The target is ribosomal protein L7Ae from Eubacteriales.

Target sequence: MKNQVLSLLGIARRAGRLSLGHDAVDEALKKREAKLIILARDVSARTATHAQKAAQQAEIPCLALADGMEEIGMALGKKAGVIAVNDQGFAKRLTELANEAADKREG

Starting minibinder sequence: SELEELLETLKDMAREKIREYREVKRAGDDEEGARQLARIIRILREKIAEVKREMEEERRAANN

Here is the predicted structure of the unmutated complex.
């Protein structure tokens, strides 16, 4: 198992609680289903700016992962540069794990 | 350990989803939401069992 973030994303995907890719994420935001926006490490700056702005307008967090689209594709079975997490519980725990990883790197 | 932290996370999430499920079932006006919550709970329980098995295997390997 490579990391807990990808494990939880895999569970959320199986549960039908992810939207993958630009169109699906935009729809989830429009319906106010999105609780967290996730960006792959290697998305373009334009994609990142768009997603961050959309998340800000929806008043939900936006996180950049240490993992790129390839690692995400292997974990989820489909590549995606932008992901909506459509469940508050998954969103909360994913945010906590991402913050914990950042703290360990800083020491 | 990382597996212990994951296990506690999964247990907490399952408890939260069971609470939500009970509330939706009591209200009785969102059958699709109840089915989705039941599916999430089943997936979480499956993963919990899997993580417990991994932890036991690691303990046995460490004792050899």
């Amino acid at each position: 198992m490579k990391n807990q973030v990808l494990s939880l994303l895999g569970i959320a995907r199986r549960a039908g609680r992810l939207s993958l890719g630009h169109d699906a994420v935009d729809e989830a935001l429009k319906k106010r289903e999105a609780k967290l926006i996730i960006l792959a490490r290697d998305v373009s700056a334009r994609t990142a700016t768009h997603a961050q702005k959309a998340a800000q307008q929806a008043e939900i967090p936006c996180l950049a992962l240490a993992d790129g689209m390839e690692e995400i594709g292997m974990a989820l079975g489909k590549k995606a540069g932008v992901i909506a997490v459509n469940d508050q519980g998954f969103a909360k725990r994913l945010t906590e794990l991402a913050n914990e990883a950042a703290d360990k790197r800083e020491g | 350990s990382e597996l212990e932290e994951l296990l506690e996370t999964l247990k907490d999430m399952a408890r939260e989803k069971i609470r939500e499920y009970r509330e939706v079932k009591r209200a009785g006006d969102d059958e699709e939401g109840a089915r989705q919550l039941a599916r999430i709970i089943r997936i979480l329980r499956e993963k919990i069992a899997e993580v417990k098995r991994e932890m036991e295997e690691e303990r046995r390997a460490a004792n050899n």

All structures here are computer models, and every effect on binding is predicted from them, not measured.

The first mutant is K47W, in the binder's second helix, where the lysine rests against target I11. The substitution is predicted to strongly disfavor complex formation. No convincing docked arrangement emerges, perhaps because the rigid indole is too bulky for the space beside I11. The starting design remains the parent sequence.

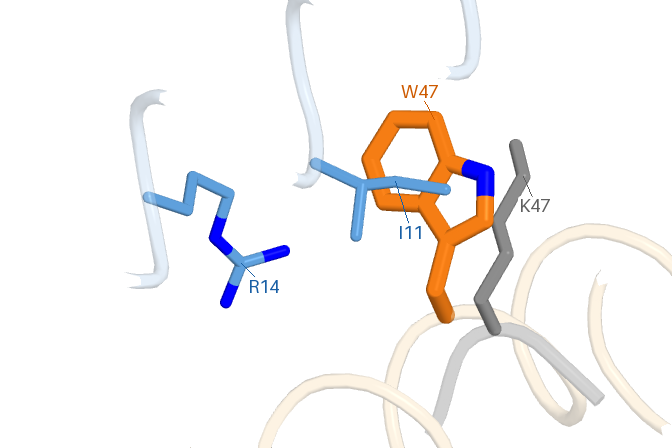
K47W beside target I11 and R14, with the old side chain gray, the new one orange and target residues blue. Throughout, dashed lines are the polar contacts of just the one model drawn; the text goes by what most predictions agree on, which may be fewer bonds.

Binder I40, on the same helix, lies against target A15, R17 and F90. With I40E, the predicted outcome for binding is essentially no change, so the parent sequence stays. The glutamate forms a salt bridge with target R17 but sits near the like-charged D87, while binder Q36 picks up contacts with target R17 and the A15 backbone. The polar gains may roughly repay the lost hydrophobic packing.

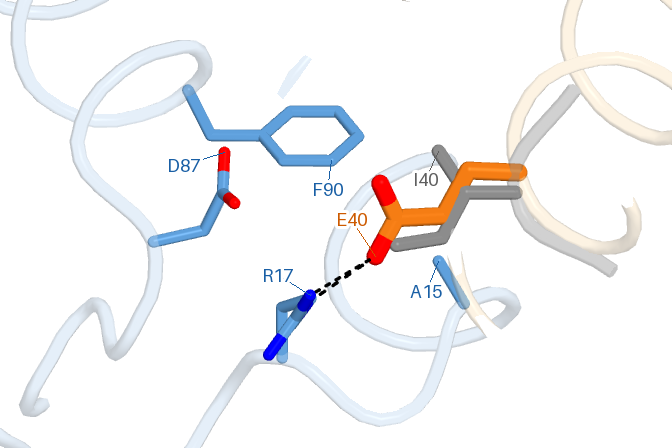
I40E among target A15, R17, D87 and F90.

R39W replaces a helix 2 arginine that hydrogen bonds to the backbone of target R14. Following this substitution, the modelled complex is far less stable. The binder has no well-defined placement, which suggests that this parent sequence leans on the arginine to hold it in position.

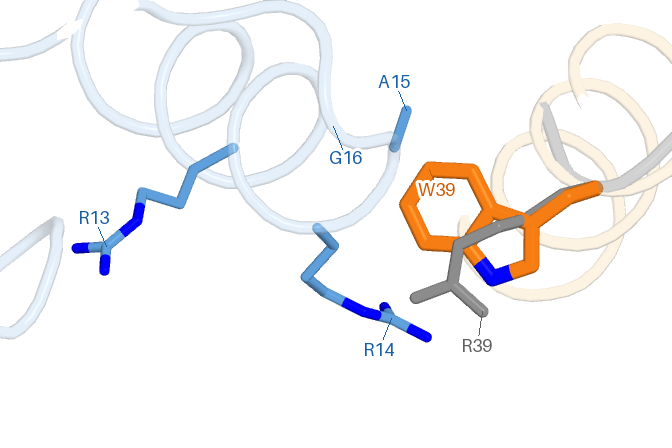
R39W laid onto the parent's pose, near target R13, R14, A15 and G16.

L3P+I40W changes both a helix 1 leucine that grazes target M1 and the isoleucine on target A15, R17 and F90. By the model's reckoning, this mutant is a weaker binder than the parent sequence. Binder W40 keeps those partners and adds target A12 and D87, while P3 has no persistent contact. Proline may disturb the helix, or tryptophan may crowd its site; the two effects cannot be separated.

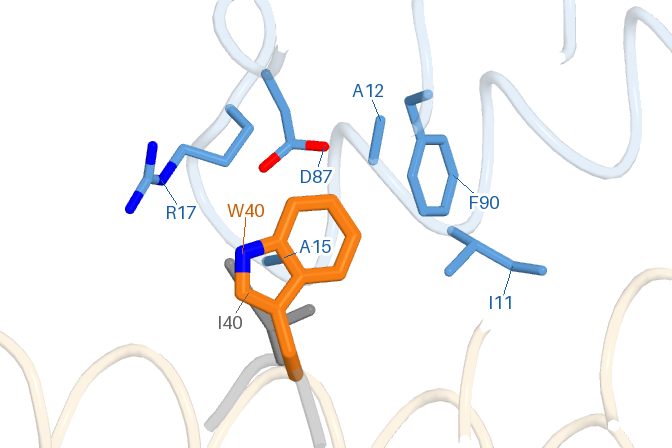
I40W with target I11, A12, A15, R17, D87 and F90.

K17E reverses the charge of a helix 1 lysine that forms a salt bridge with target D87. It is expected to disfavor complex formation heavily. The model cannot place the binder reliably, plausibly because an attraction has become a repulsion between carboxylates.

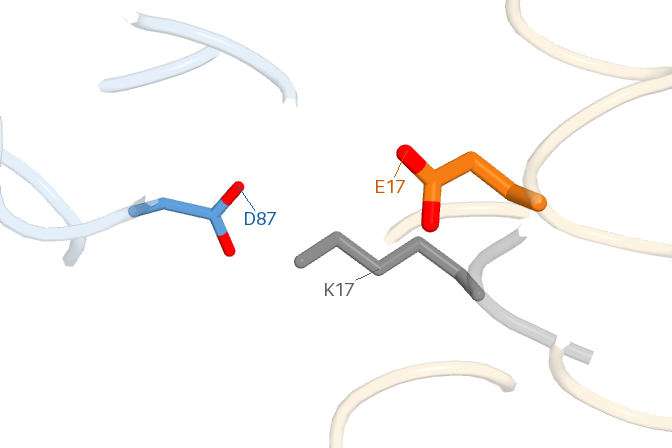
K17E opposite target D87.

K17M puts an uncharged chain of similar length in place of the same partner of target D87. The predicted outcome for binding is a steep decline. Again no clear binding mode appears. Since methionine brings no repulsion, losing the positive charge seems enough to do the damage.

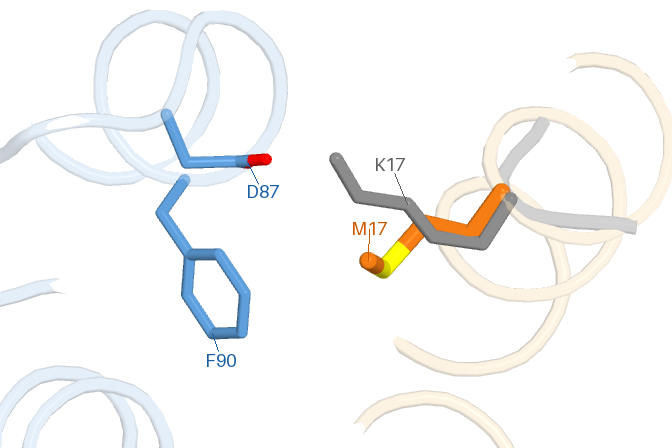
K17M superimposed on the parent's pose, with target D87 and F90.

Binder Q36, in helix 2, only brushes target R17. Following Q36L, the computed complex is less stable. The leucine does pack against that arginine, so the contacts alone don't explain the result, though a polar side chain may better suit such a charged neighbor.

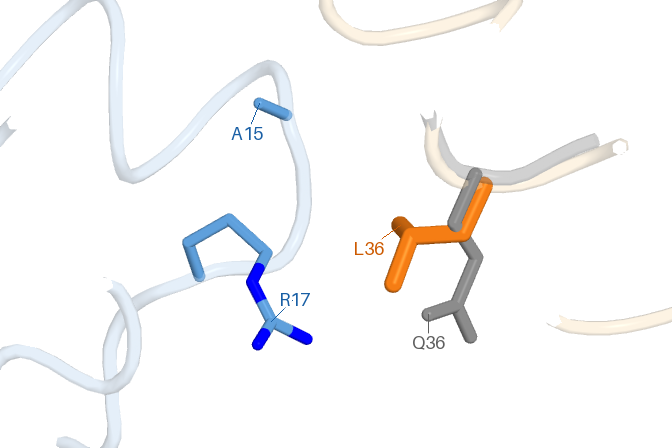
Q36L next to target A15 and R17.

E2L+R39M alters a helix 1 glutamate whose backbone hydrogen bonds to target Q4, along with the arginine that reaches the target R14 backbone. The model rates this mutant a much weaker binder than the parent sequence. It yields no trustworthy interface. Methionine cannot donate the arginine's hydrogen bond, but either substitution could be responsible.

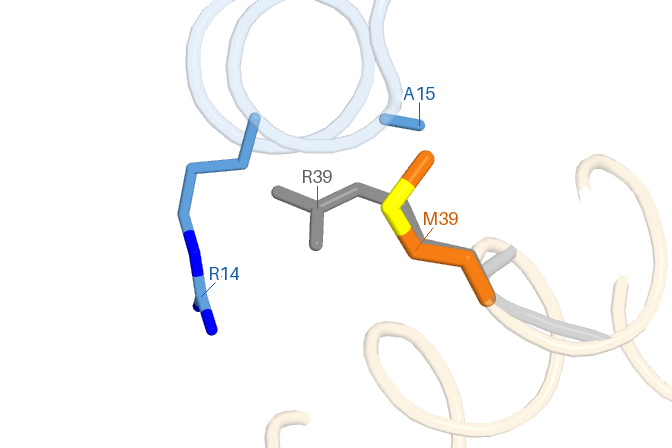
R39M overlaid on the parent's pose, beside target R14 and A15.

K47L offers target I11 a leucine instead of the lysine that lies against it. In this parent sequence, the substitution is predicted to sharply disfavor complex formation. Leucine looks like a natural partner for isoleucine, and without a dependable model of the complex there are no contacts to explain the loss.

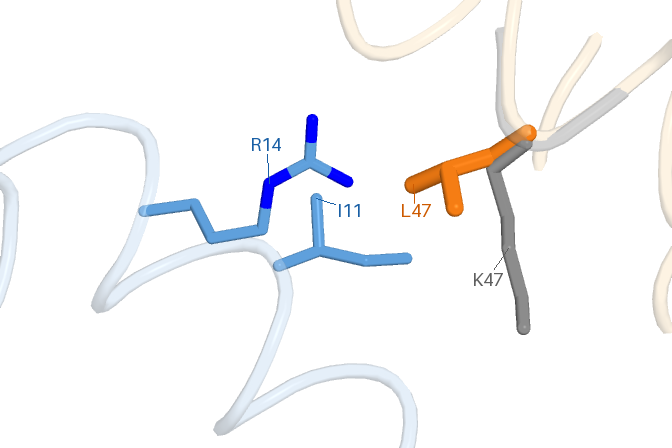
K47L laid onto the parent's pose, with target I11 and R14.

In E5K+K47T, one substitution replaces a helix 1 glutamate near the like-charged target E100, and the other replaces the lysine on target I11. The computed outcome for binding is a decline. Binder T47 keeps the I11 contact and hydrogen bonds to target R14, but K5 now approaches target K104, and binder L6 slips off target Q4. Position 5 seems to trade one repulsion for another, although neither substitution is tested alone.

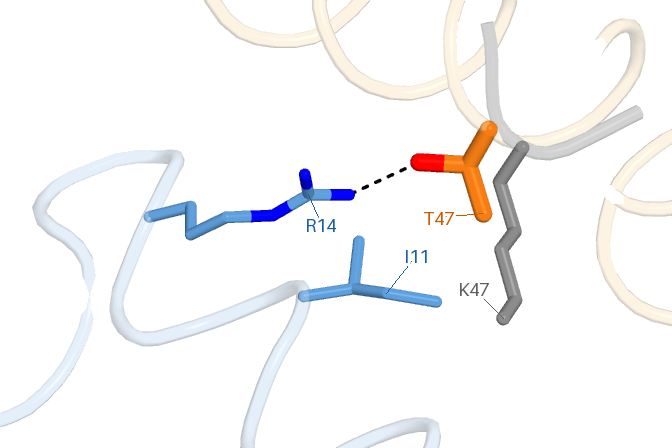
K47T beside target I11 and R14.

R39Y puts a phenol where the binder's arginine bonds to the target R14 backbone. Following the substitution, the predicted complex is much less stable. The docking becomes uncertain, as with every replacement of R39 so far, so the interface as it stands may depend on that hydrogen bond.

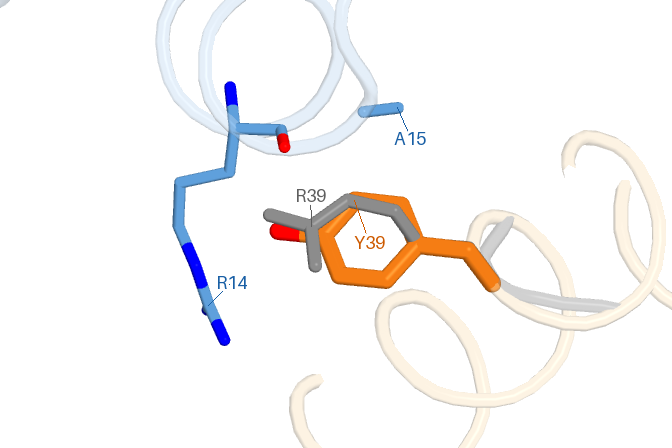
R39Y superimposed on the parent's pose, near target R14 and A15.

L6F enlarges a helix 1 leucine that touches target Q4. By the model's reckoning, this mutant is a far stronger binder, and it becomes the parent sequence. The phenylalanine retains Q4 and also reaches target S7 and L97. Its ring probably fills space between the target's N-terminal and C-terminal helices that leucine leaves open.

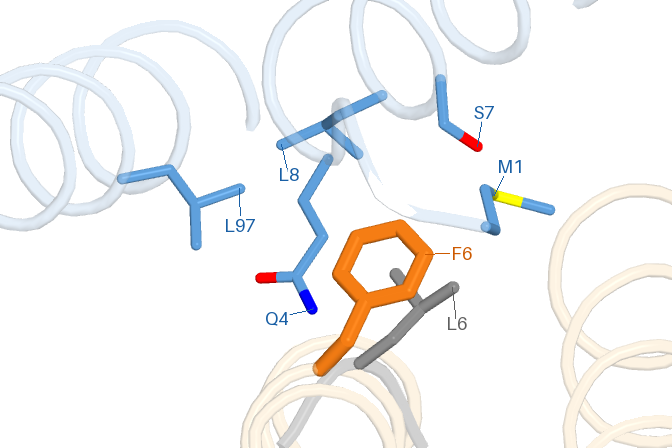
L6F among target M1, Q4, S7, L8 and L97.

I43L moves the branch point of a helix 2 side chain that sits on target R14 and A15. It likely leaves complex formation unaffected in the model, and is not carried forward. Leucine touches the same residues, so the two isomers appear interchangeable in this setting.

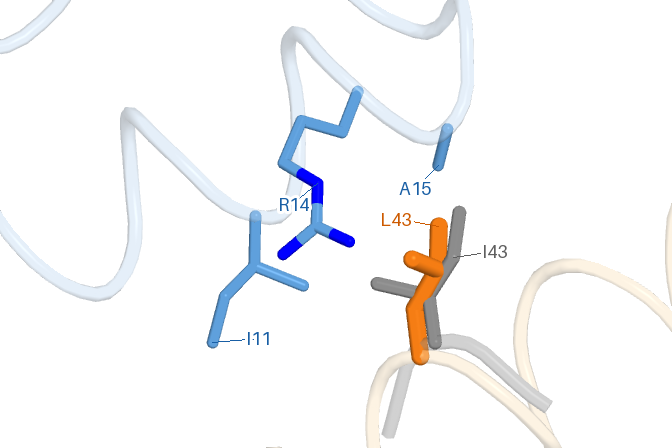
I43L against target I11, R14 and A15.

Binder M13, in helix 1, nestles against target L8, F90 and R93. With M13L, the predicted outcome for binding is an improvement, and the substitution joins L6F in the parent sequence. Leucine keeps target F90 and R93 and exchanges L8 for G89, while binder K47 loses a hydrogen bond to target S7. A less flexible hydrophobic side chain may cover this patch at a smaller entropic cost.

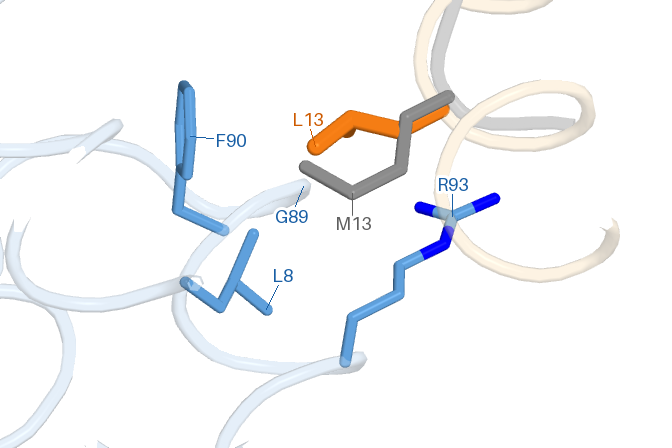
M13L with target L8, G89, F90 and R93.

I43L+K47L combines substitutions one helical turn apart, where the isoleucine contacts target R14 and A15 and the lysine contacts target I11. Following the pair, the modelled complex is more stable, and both enter the parent sequence. The two leucines now share I11, and L43 keeps its other partners. Binder E2 gains packing against target K104, while binder F6 leaves target S7 and binder R39 loses a hydrogen bond to the target A15 backbone.

Separately, in earlier parents, I43L is predicted to be neutral and K47L very harmful. The leucines may cooperate as one hydrophobic surface, or F6 and L13 may anchor the binder well enough to change what position 47 accepts.

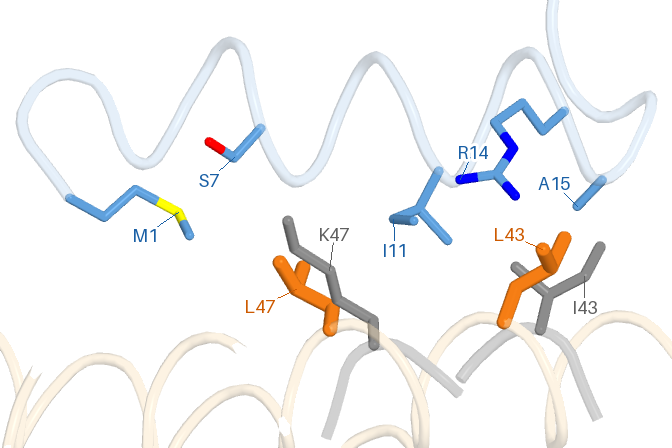
I43L+K47L facing target M1, S7, I11, R14 and A15.

R39Y is now made in this parent sequence, where the arginine still bonds to the target R14 backbone. The model judges the mutant about as good a binder as its parent, which is retained. The tyrosine only skims target R14 and A15, binder E46 loses its salt bridge to R14, and binder K17 gains contact with target F90. Better packing elsewhere has presumably made the arginine dispensable.

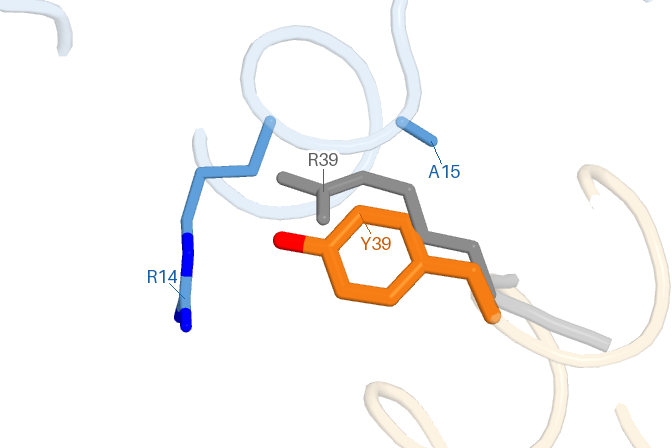
R39Y beside target R14 and A15.

D12W+E50Q removes two binder acids, the helix 1 aspartate paired with target R93 and the helix 2 glutamate lying on target M1. The combination is predicted to disfavor complex formation. W12 spreads over target G89, K92 and R93, while Q50 makes no lasting contact. Binder F6 and K17 gain packing, but binder E16, Q36 and E2 lose interactions with target R93, R17 and K104, respectively. Losing the salt bridges to R93 may outweigh the added packing, though E50Q could contribute too.

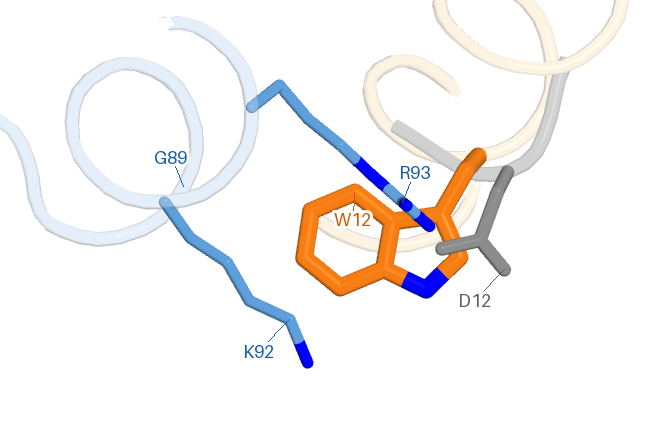
D12W over target G89, K92 and R93.

L13I swaps isomers at the binder position contacting target G89, F90 and R93. The expected outcome for binding is a large decline. The model finds no settled orientation for the binder. Since methionine and leucine are both accommodated, branching at the beta carbon probably fits this site, or the helix, poorly.

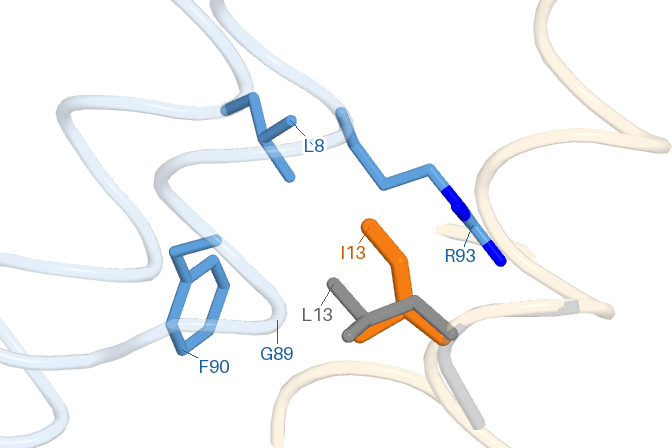
L13I near target L8, G89, F90 and R93.

D12E lengthens the binder aspartate paired with target R93 by one methylene. Following this substitution, the predicted complex is less stable. The glutamate keeps the salt bridge and packs against R93, and binder K17 gains contact with target F90. However, the longer side chain also nears target E96, and that repulsion may explain the loss.

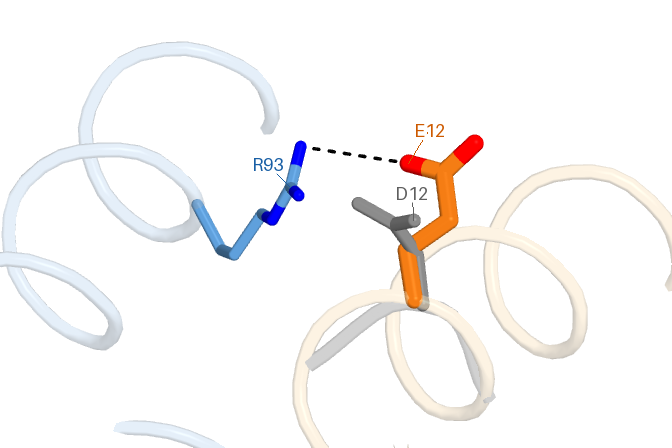
D12E beside target R93.

The best design in the series is L6F+M13L+I43L+K47L, which has a confidently modelled interface and is predicted to bind far better than the start.

Its sequence is: SELEEFLETLKDLAREKIREYREVKRAGDDEEGARQLARIIRLLRELIAEVKREMEEERRAANN

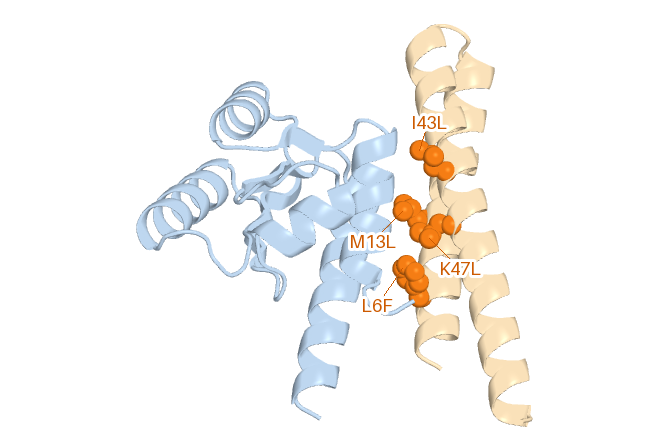
The whole final complex, with the target pale blue, the binder pale orange and side chains that differ from the start as orange spheres.

For this target, the predictions favor two binder helices with well-fitted hydrophobic side chains flanked by complementary charges. On helix 1, they favor phenylalanine at position 6, spanning target Q4 and L97, and leucine at 13, against target G89, F90 and R93. On helix 2, they favor leucines at 43 and 47 together around target I11, at least once F6 and L13 are present. Position 40 accepts either isoleucine packing against target F90 or glutamate pairing with target R17.

Around that core, the predictions favor lysine at binder position 17 for target D87, a short acid at 12 for target R93, and glutamine over leucine at 36. Binder E16 and E46 add salt bridges to target R93 and R14, while binder R39 seems to matter most when the core packing is poorer. They argue against removing the positive charge at 17, isoleucine at 13, a longer acid at 12, and tryptophan or a lone leucine at 47 in the starting design. Extra contacts alone are a poor guide, since several mutants gain them and are still predicted to bind more weakly.